# Substitutions in a minibinder against bS18 alanine acetyltransferase

The target is [ribosomal protein bS18]-alanine N-acetyltransferase from Pseudomonadota.

Target sequence: MSIVIRALDASALPQVAAGAAQTFRHPWSASAFADSLNSGHCLLGIEVDQQLAGHALFSQVLDEAELQTIAIYPQWQRRGLARQLLQQGIAQLRQQGVVRLLLEVRAGNQAAIPLYESLGFVLDGRRKGYYPAEEGEGVEDALLMSLML

Starting binder: DDDEELAEVEAQLAEVNALMREMKRKYRYYLKKKNGEEAISYALLAKAIYRKYLRLRRIRRRVLRRMRR

Backbone model:
Amino acid sequence: MSIVIRALDASALPQVAAGAAQTFRHPWSASAFADSLNSGHCLLGIEVDQQLAGHALFSQVLDEAELQTIAIYPQWQRRGLARQLLQQGIAQLRQQGVVRLLLEVRAGNQAAIPLYESLGFVLDGRRKGYYPAEEGEGVEDALLMSLML
Amino acid sequence: DDDEELAEVEAQLAEVNALMREMKRKYRYYLKKKNGEEAISYALLAKAIYRKYLRLRRIRRRVLRRMRR
């Protein structure tokens, strides 16, 4: 089993959008991913045996960055791939001189929050009603977290 | 120096404002075409760009405060 983390370009976007659609109720479309890439955001992919297993999208403004979205597709979950993908992204941002990485996460995301905390992210705040609910109608709060690099 | 940092921040603010206008135009376009999936995607992207804008505004305030000294 080989694991490769690499930057993705526009040719990967159909697979990225398909993976996002398997993972989220409100996925970004391929067109929205393309516009994000054209604005200079960085899209990393994690591949297992040459199959795209997940992605992470980072934006950067001067010495700060934000994790915009991260997904490990359902068949690849619970294998530590999200941690590996984030560790590589953090290492690259640190090398580029980024001093702070920000993210927003659903308050009820019981899988992601412990992962972020284990990587050193700390809670900065909470925004009420920020996300559409994952099931049914309604909204869910966002937690704002940051990592000093 | 502070003058160079301010110029860079202002340039990036102009770029982000243009991006926000374009993402909002695409949102309205897909809403008019009754393509809810694309419209939601562009609403999410517009929110991401707006967070960039807010970070740039904060950095600009920091630079301007230093320059007043």
């Amino acid at each position: 089993m080989s694991i490769v983390i690499r930057a993705l370009d526009a040719s990967a976007l159909p697979q990225v959008a398909a993976g996002a659609a398997q993972t989220f109720r409100h996925p970004w479309s391929a067109s929205a991913f393309a516009d994000s890439l054209n604005s200079g955001h960085c899209l990393l992919g994690i591949e297992v045996d040459q199959q795209l297993a997940g992605h992470a999208l980072f934006s950067q403004v001067l010495d700060e960055a934000e994790l915009q979205t991260i997904a490990i597709y359902p068949q690849w979950q619970r294998r530590g791939l999200a941690r590996q993908l984030l560790q590589q992204g953090i290492a690259q941002l640190r090398q580029q001189g980024v001093v702070r990485l920000l993210l927003e996460v659903r308050a009820g995301n019981q899988a992601a929050i412990p992962l972020y905390e284990s990587l050193g992210f700390v809670l900065d705040g909470r925004r009420k009603g920020y996300y559409p609910a994952e099931e049914g109608e309604g909204v869910e709060d966002a937690l704002l977290m940051s990592l000093m690099l | 120096d502070d003058d160079e940092e301010l110029a860079e921040v202002e340039a990036q603010l102009a770029e982000v404002n243009a991006l926000m206008r374009e993402m909002k135009r695409k949102y309205r376009y897909y809403l008019k075409k009754k393509n809810g999936e694309e419209a939601i995607s562009y609403a999410l992207l517009a929110k991401a760009i707006y967070r960039k804008y807010l970070r740039l505004r904060r950095i600009r305030r920091r630079v301007l405060r230093r320059m007043r000294r």

All structures and changes in binding described here come from computation, not experiment.

## Contacts along the binder's two helices

The first mutant, p.Glu38Met, replaces a glutamate in binder helix 2 that hydrogen-bonds to target Ser29. Predicted affinity is lower, so the starting design remains the incumbent, the best design so far. Met38 still rests against Ser29, but probably cannot substitute for the polar bond. Binder Ser41 also loses its bond to the backbone of target Pro27.

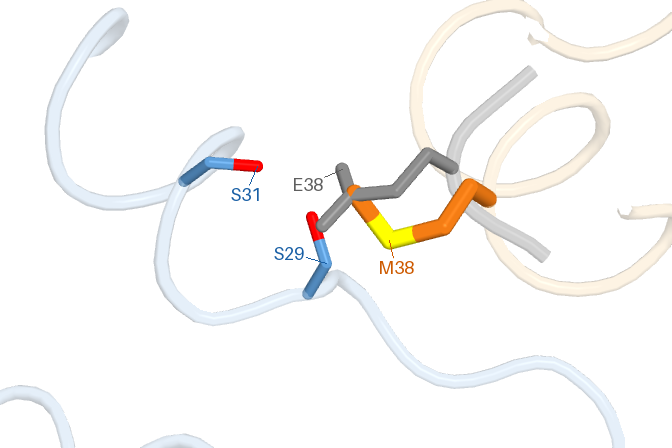
The p.Glu38Met site, with the old side chain in gray, the new one in orange, and target Ser29 and Ser31 in blue. Here and below, any dashes link polar atoms that lie close in one sampled model; the discussion ignores those that don't recur across predictions.

Further along helix 2, p.Arg51Tyr removes an arginine that forms salt bridges with target Glu66 and Glu104 and a hydrogen bond with Gln68. The mutant underperforms badly in silico and yields no reliable bound structure. A neutral aromatic ring is presumably a poor partner for these acidic strand residues.

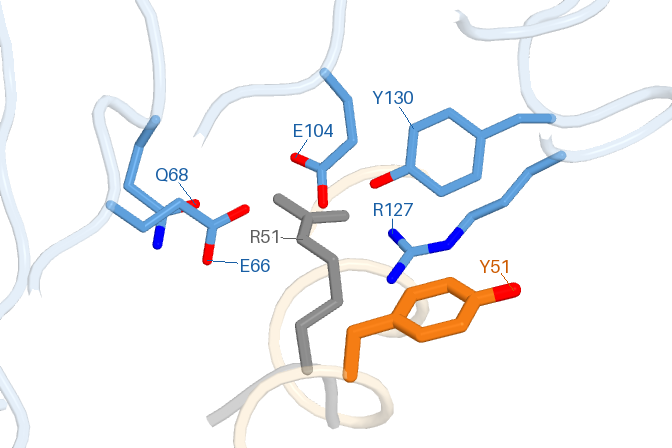
Substitution p.Arg51Tyr beside target Glu66, Gln68 and Glu104.

In helix 1, p.Glu8Gln neutralizes a side chain lying against target Leu62. Predicted affinity is essentially unchanged, and the incumbent stays. Gln8 keeps the contact, which suggests that it does not depend on charge.

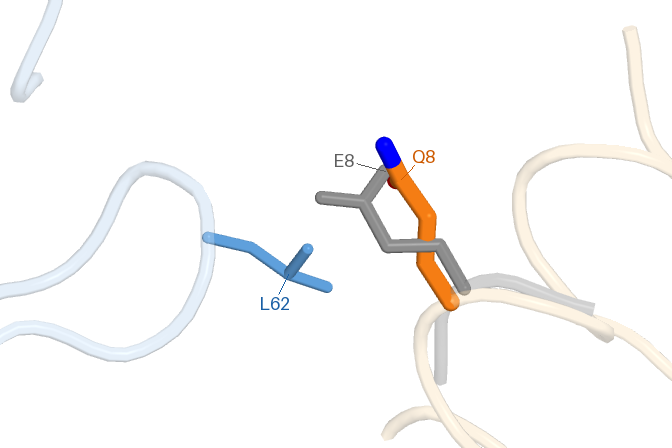
Substitution p.Glu8Gln next to target Leu62.

The substitution p.Leu45Phe enlarges a helix 2 residue nestled against target Trp28, Ala32 and Ser36. This mutant underperforms in silico. The ring retains Trp28 and Ser36 but trades Ala32 for Asp35, while binder Leu19 loses touch with target Ser39. The added bulk may shift how the binder sits on the target helix.

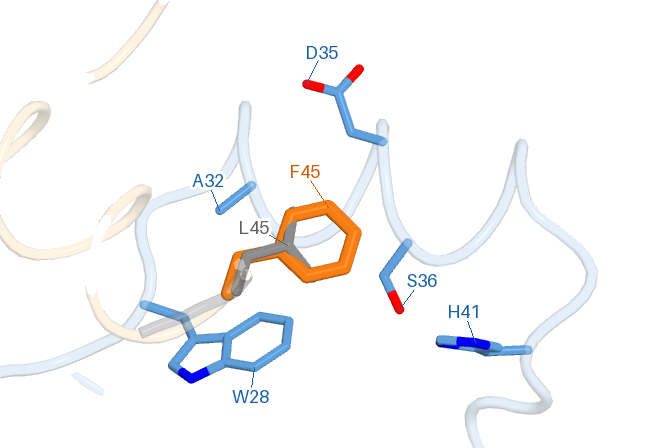
Substitution p.Leu45Phe among target Trp28, Ala32, Asp35 and Ser36.

The double mutant p.Leu45Glu/p.Arg51Trp alters both the leucine beside target Trp28 and the arginine paired with target Glu66 and Glu104. Its predicted affinity is far lower, and its placement is uncertain. Burying a carboxylate and removing salt bridges could each be costly, but their effects cannot be separated here.

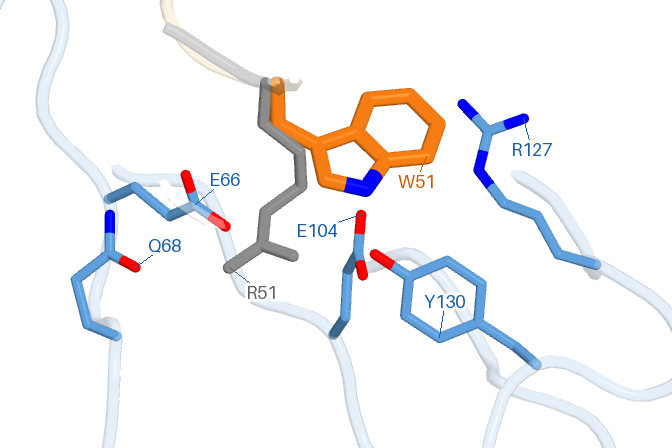
Substitution p.Arg51Trp, overlaid on the earlier design's pose, near target Glu66, Gln68 and Glu104.

## The Pro27–Asp35 segment and the acidic strands

In p.Tyr42Phe/p.Ile59Thr, both substitutions fall in helix 2. Tyr42 lies over target Ser31, Ala32 and Asp35, hydrogen-bonding to Asp35 and the Ser31 backbone, while Ile59 touches target Leu62. The pair underperforms by a wide margin in silico, with no dependable model of the complex. Loss of the tyrosine hydroxyl, a more polar neighbor for Leu62, or both may be responsible.

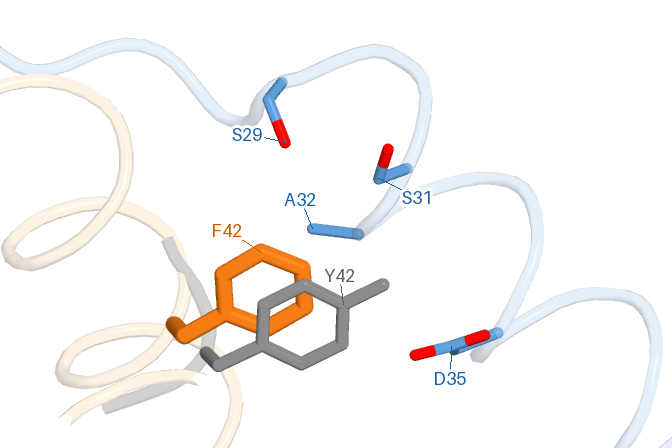
Substitution p.Tyr42Phe with target Ser31, Ala32 and Asp35.

The mutant p.Arg55Asp reverses the charge of a helix 2 residue that forms a salt bridge with target Glu66, bonds to Ser59 and contacts Leu102. Predicted affinity is much lower. The binder cannot be placed with confidence, plausibly because the short, acidic side chain is repelled by target Glu64 and Glu66.

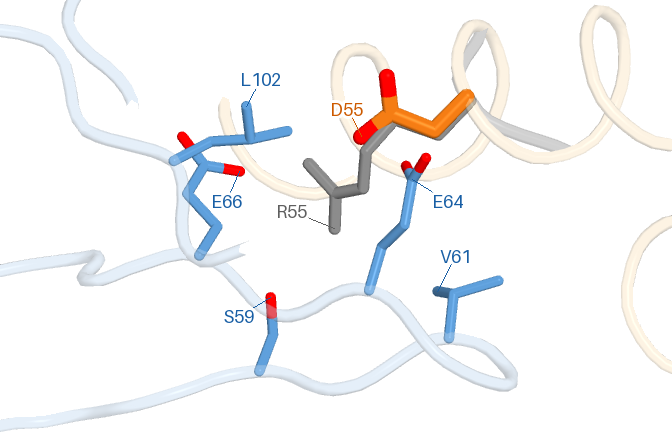
Substitution p.Arg55Asp, superimposed on the earlier design's pose, with target Ser59, Glu64, Glu66 and Leu102.

With p.Ser41Phe, a large ring replaces a helix 2 serine that sits against target Trp28 and bonds to the backbone of Pro27 and Ser29. The mutant strongly underperforms in silico, and no trustworthy arrangement emerges. Phenylalanine has no hydroxyl for such bonds and is probably too large to approach this loop so closely.

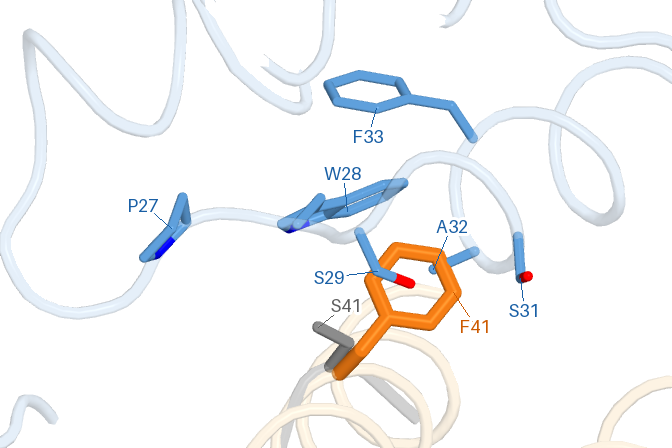
Substitution p.Ser41Phe, laid onto the earlier design's pose, beside target Pro27, Trp28 and Ser29.

Next, p.Arg55Asn puts a neutral amide in place of the arginine that reaches target Ser59, Glu66 and Leu102. Predicted affinity is lower than the incumbent's. Asn55 only grazes target Glu64, Glu66 and Leu102, and a new salt bridge from binder Arg62 to target Asp63 does not make up the difference. The penalty is milder than with aspartate, consistent with losing an attraction without adding a repulsion.

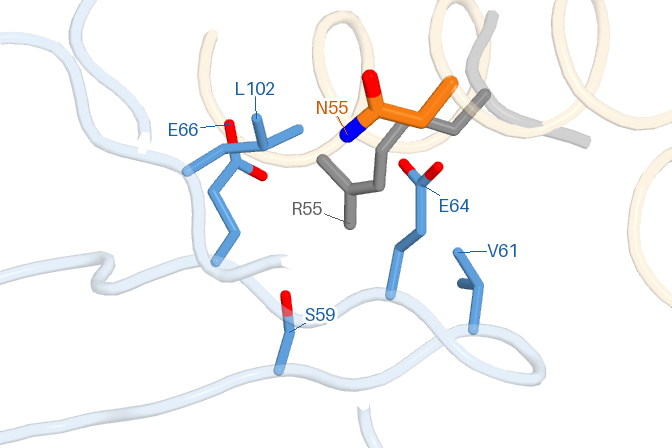
Substitution p.Arg55Asn near target Glu64, Glu66 and Leu102.

Taken alone, p.Tyr42Phe deletes the hydroxyl from the residue that bonds to target Asp35 and the Ser31 backbone. It underperforms in silico, though less severely than when paired with p.Ile59Thr. Phe42 still covers target Ser31, Ala32 and Asp35 but makes no hydrogen bonds to them, so the hydroxyl appears to matter in its own right.

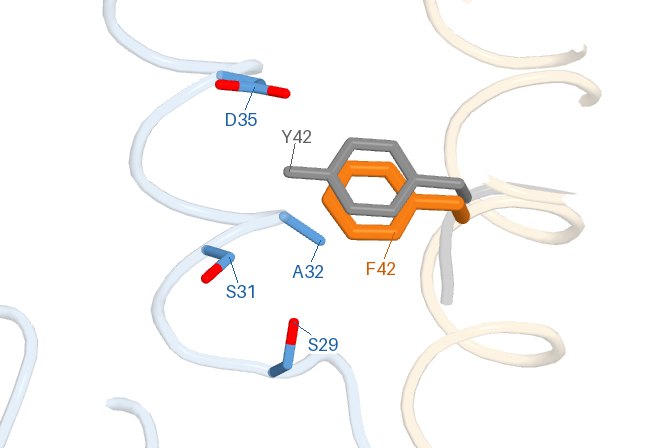
Substitution p.Tyr42Phe alongside target Ser29, Ser31, Ala32 and Asp35.

## Target serines and other polar partners

In helix 1, p.Leu19Asp puts a carboxylate where leucine leans on target Ser39. Predicted affinity is higher, and this mutant becomes the incumbent. Asp19 hydrogen-bonds to Ser39, and binder Lys52 gains contacts with target His41 and Ser59. The serine hydroxyl is likely better served by an acceptor than by a hydrocarbon.

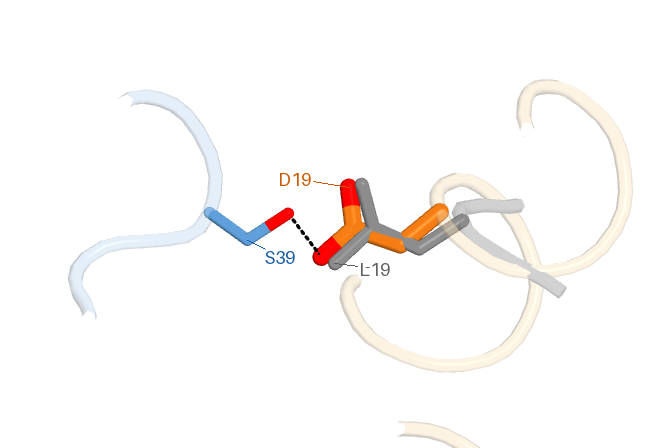
Substitution p.Leu19Asp facing target Ser39.

On this background, p.Glu38Thr shortens a side chain that now bonds to both Ser29 and Ser31 of the target. The result is a far lower predicted affinity. Thr38 scarcely reaches either serine, and binder Glu8 loses contact with target Leu62. Together with the methionine result, this suggests that the position needs both length and a good hydrogen-bond acceptor.

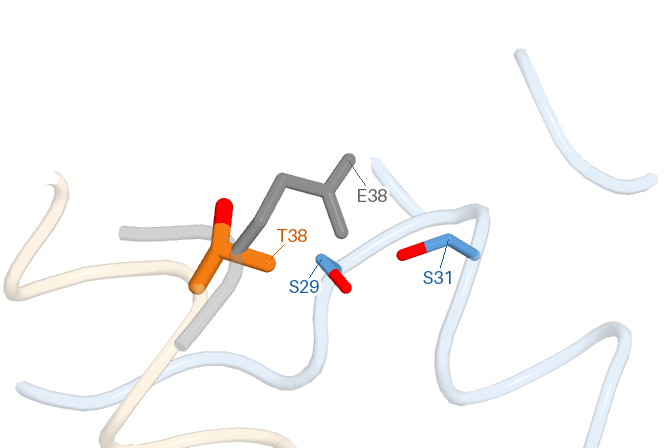
Substitution p.Glu38Thr with target Ser29 and Ser31.

The substitution p.Arg55His exchanges the arginine contacting target Ser59, Glu66 and Leu102 for an imidazole. In silico the mutant greatly underperforms the incumbent, and its binding mode is unresolved. Histidine is shorter and mostly uncharged at neutral pH, so it probably cannot sustain the salt bridge.

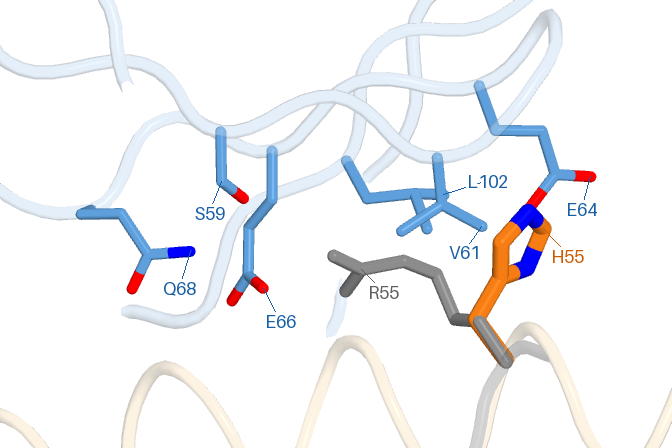
Substitution p.Arg55His, mapped onto the earlier design's pose, near target Ser59, Glu66 and Leu102.

The mutant p.Tyr42Gln/p.Leu56Ser changes the tyrosine bonded to target Ser31 and Asp35, along with a helix 2 leucine touching target Val61. Predicted affinity is sharply lower, and the model is too uncertain to show new contacts. Both substitutions remove nonpolar surface, which may contribute, but neither is tested alone.

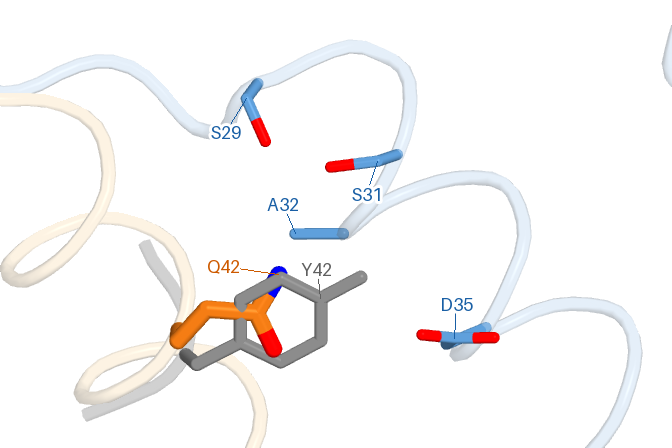
Substitution p.Tyr42Gln, overlaid on the earlier design's pose, with target Ser31, Ala32 and Asp35.

## The Val61–Leu62 patch

In p.Glu22Gln/p.Ile59Val, a helix 1 glutamate with no steady target contact is neutralized, and the isoleucine against target Leu62 is trimmed. The mutant outperforms the incumbent in silico, so both substitutions are carried forward with Asp19. Gln22 just brushes target Asp35, and Val59 keeps the Leu62 contact. Binder Ile40, Ala48 and Leu56 newly meet target His26, Gln68 and Leu62, respectively, while binder Lys52 leaves target Ser59. Less repulsion near Asp35 or a closer fit at Leu62 could explain the gain, which cannot be assigned to either substitution.

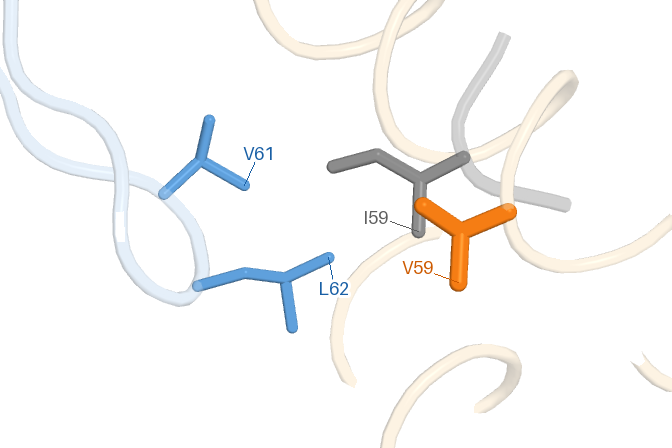
Substitution p.Ile59Val beside target Val61 and Leu62.

The substitution p.Leu56Ala cuts back a side chain now touching target Val61 and Leu62. Predicted affinity is higher, making this the new incumbent. Ala56 retains only Val61, but helix 1 engages further: binder Glu5 meets Leu62, and binder Gln12 contacts Val61 and bonds to the backbone of target Gln60. The smaller residue may let this stretch of the target settle nearer helix 1, outweighing the contacts that binder Leu45 and Ala48 lose with target Asp35 and Gln68.

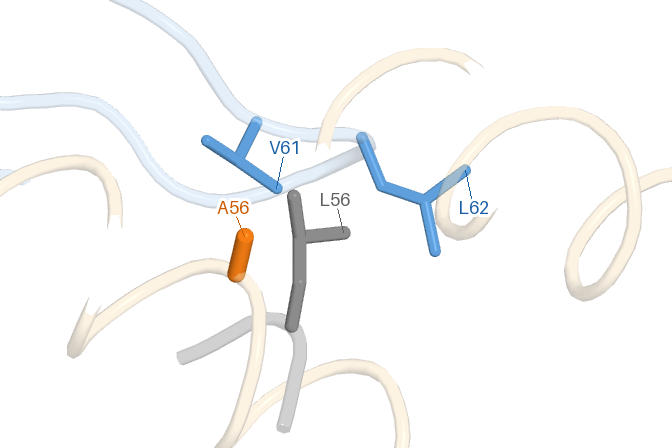
Substitution p.Leu56Ala next to target Val61 and Leu62.

## The surface around Trp28

With p.Ala48Leu, a small helix 2 residue against target Trp28 grows larger. Predicted affinity stays about level, and the substitution is not kept. Leu48 reaches target Gln68 as well as Trp28, but binder Tyr42 loses its packing against target Ser31 and its bond to the Ala32 backbone, and binder Arg51 fits less closely against target Glu66. These changes may simply cancel.

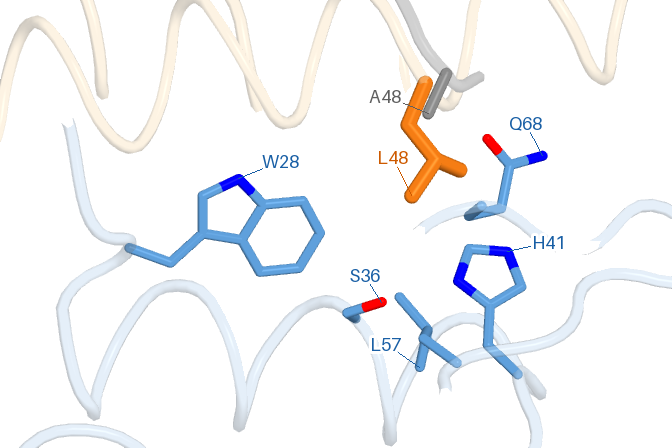
Substitution p.Ala48Leu among target Trp28, Ser36, His41 and Gln68.

The pair p.Glu8Ser/p.Leu45Ile shortens the residue on target Leu62 and moves the branch point of the one against target Trp28, Ala32 and Ser36. It underperforms the incumbent in silico. Ser8 makes only glancing contact with Leu62, whereas Ile45 keeps the leucine's partners. Binder Ser41 gains a bond to target Ser29, and binder Tyr42 loses one to target Ser31. Reduced coverage of Leu62 is a plausible cause, although the shape of isoleucine may also contribute.

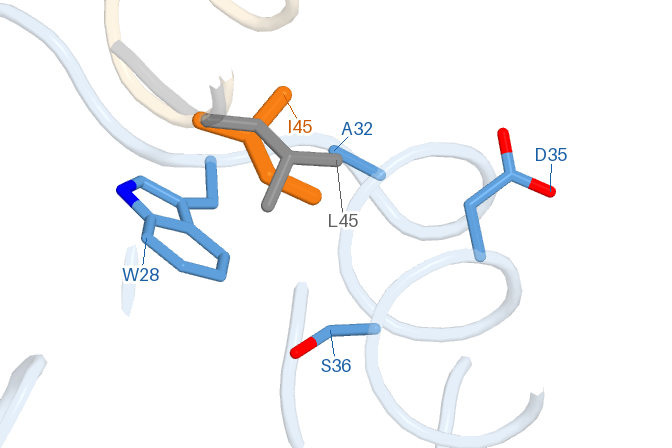
Substitution p.Leu45Ile with target Trp28, Ala32, Asp35 and Ser36.

## The whole interface

The best design overall is p.Leu19Asp/p.Glu22Gln/p.Leu56Ala/p.Ile59Val. Its interface is confidently modelled, and its predicted affinity is far higher than that of the starting binder.

Final sequence: DDDEELAEVEAQLAEVNADMRQMKRKYRYYLKKKNGEEAISYALLAKAIYRKYLRARRVRRRVLRRMRR

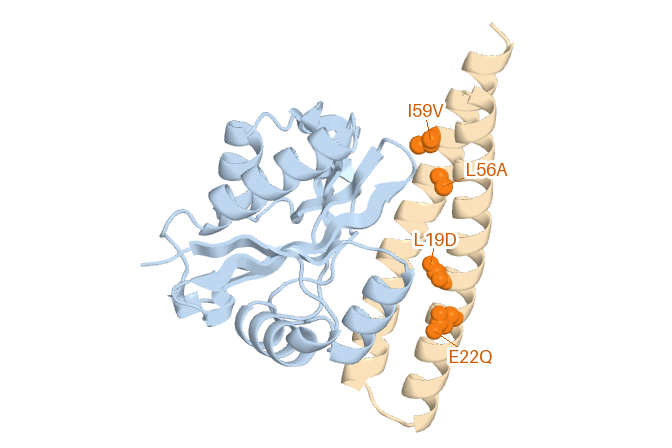
The final complex, with the target in pale blue, the binder in pale orange and side chains that differ from the start as orange spheres.

The predictions favor a binder whose second helix presents long, positive side chains to the target's acidic strands. In the final model, binder Arg51 pairs with target Glu66 and Glu104, and binder Arg55 with target Glu64. Every tested replacement of either arginine, whether aromatic, neutral or acidic, lowers predicted affinity.

Along target Pro27 to Ser39, the predictions favor hydrogen bonds from side chains of the proper length. On the binder, this means a long acceptor at 38, a small serine at 41, tyrosine with its hydroxyl at 42, and aspartate rather than leucine at 19. Leucine remains the preferred residue at binder position 45, against target Trp28. Bulky rings at 41 or 45 are best avoided, and leucine at 48 brings no clear benefit.

At target Val61 and Leu62, the favored design has compact nonpolar residues: alanine at binder position 56 and valine at 59, the latter tested only alongside Gln22. Binder position 8 accepts glutamate or glutamine and may need their length. On this patch, the predictions suggest that leaving room for both helices to engage is worth more than a large side chain at 56.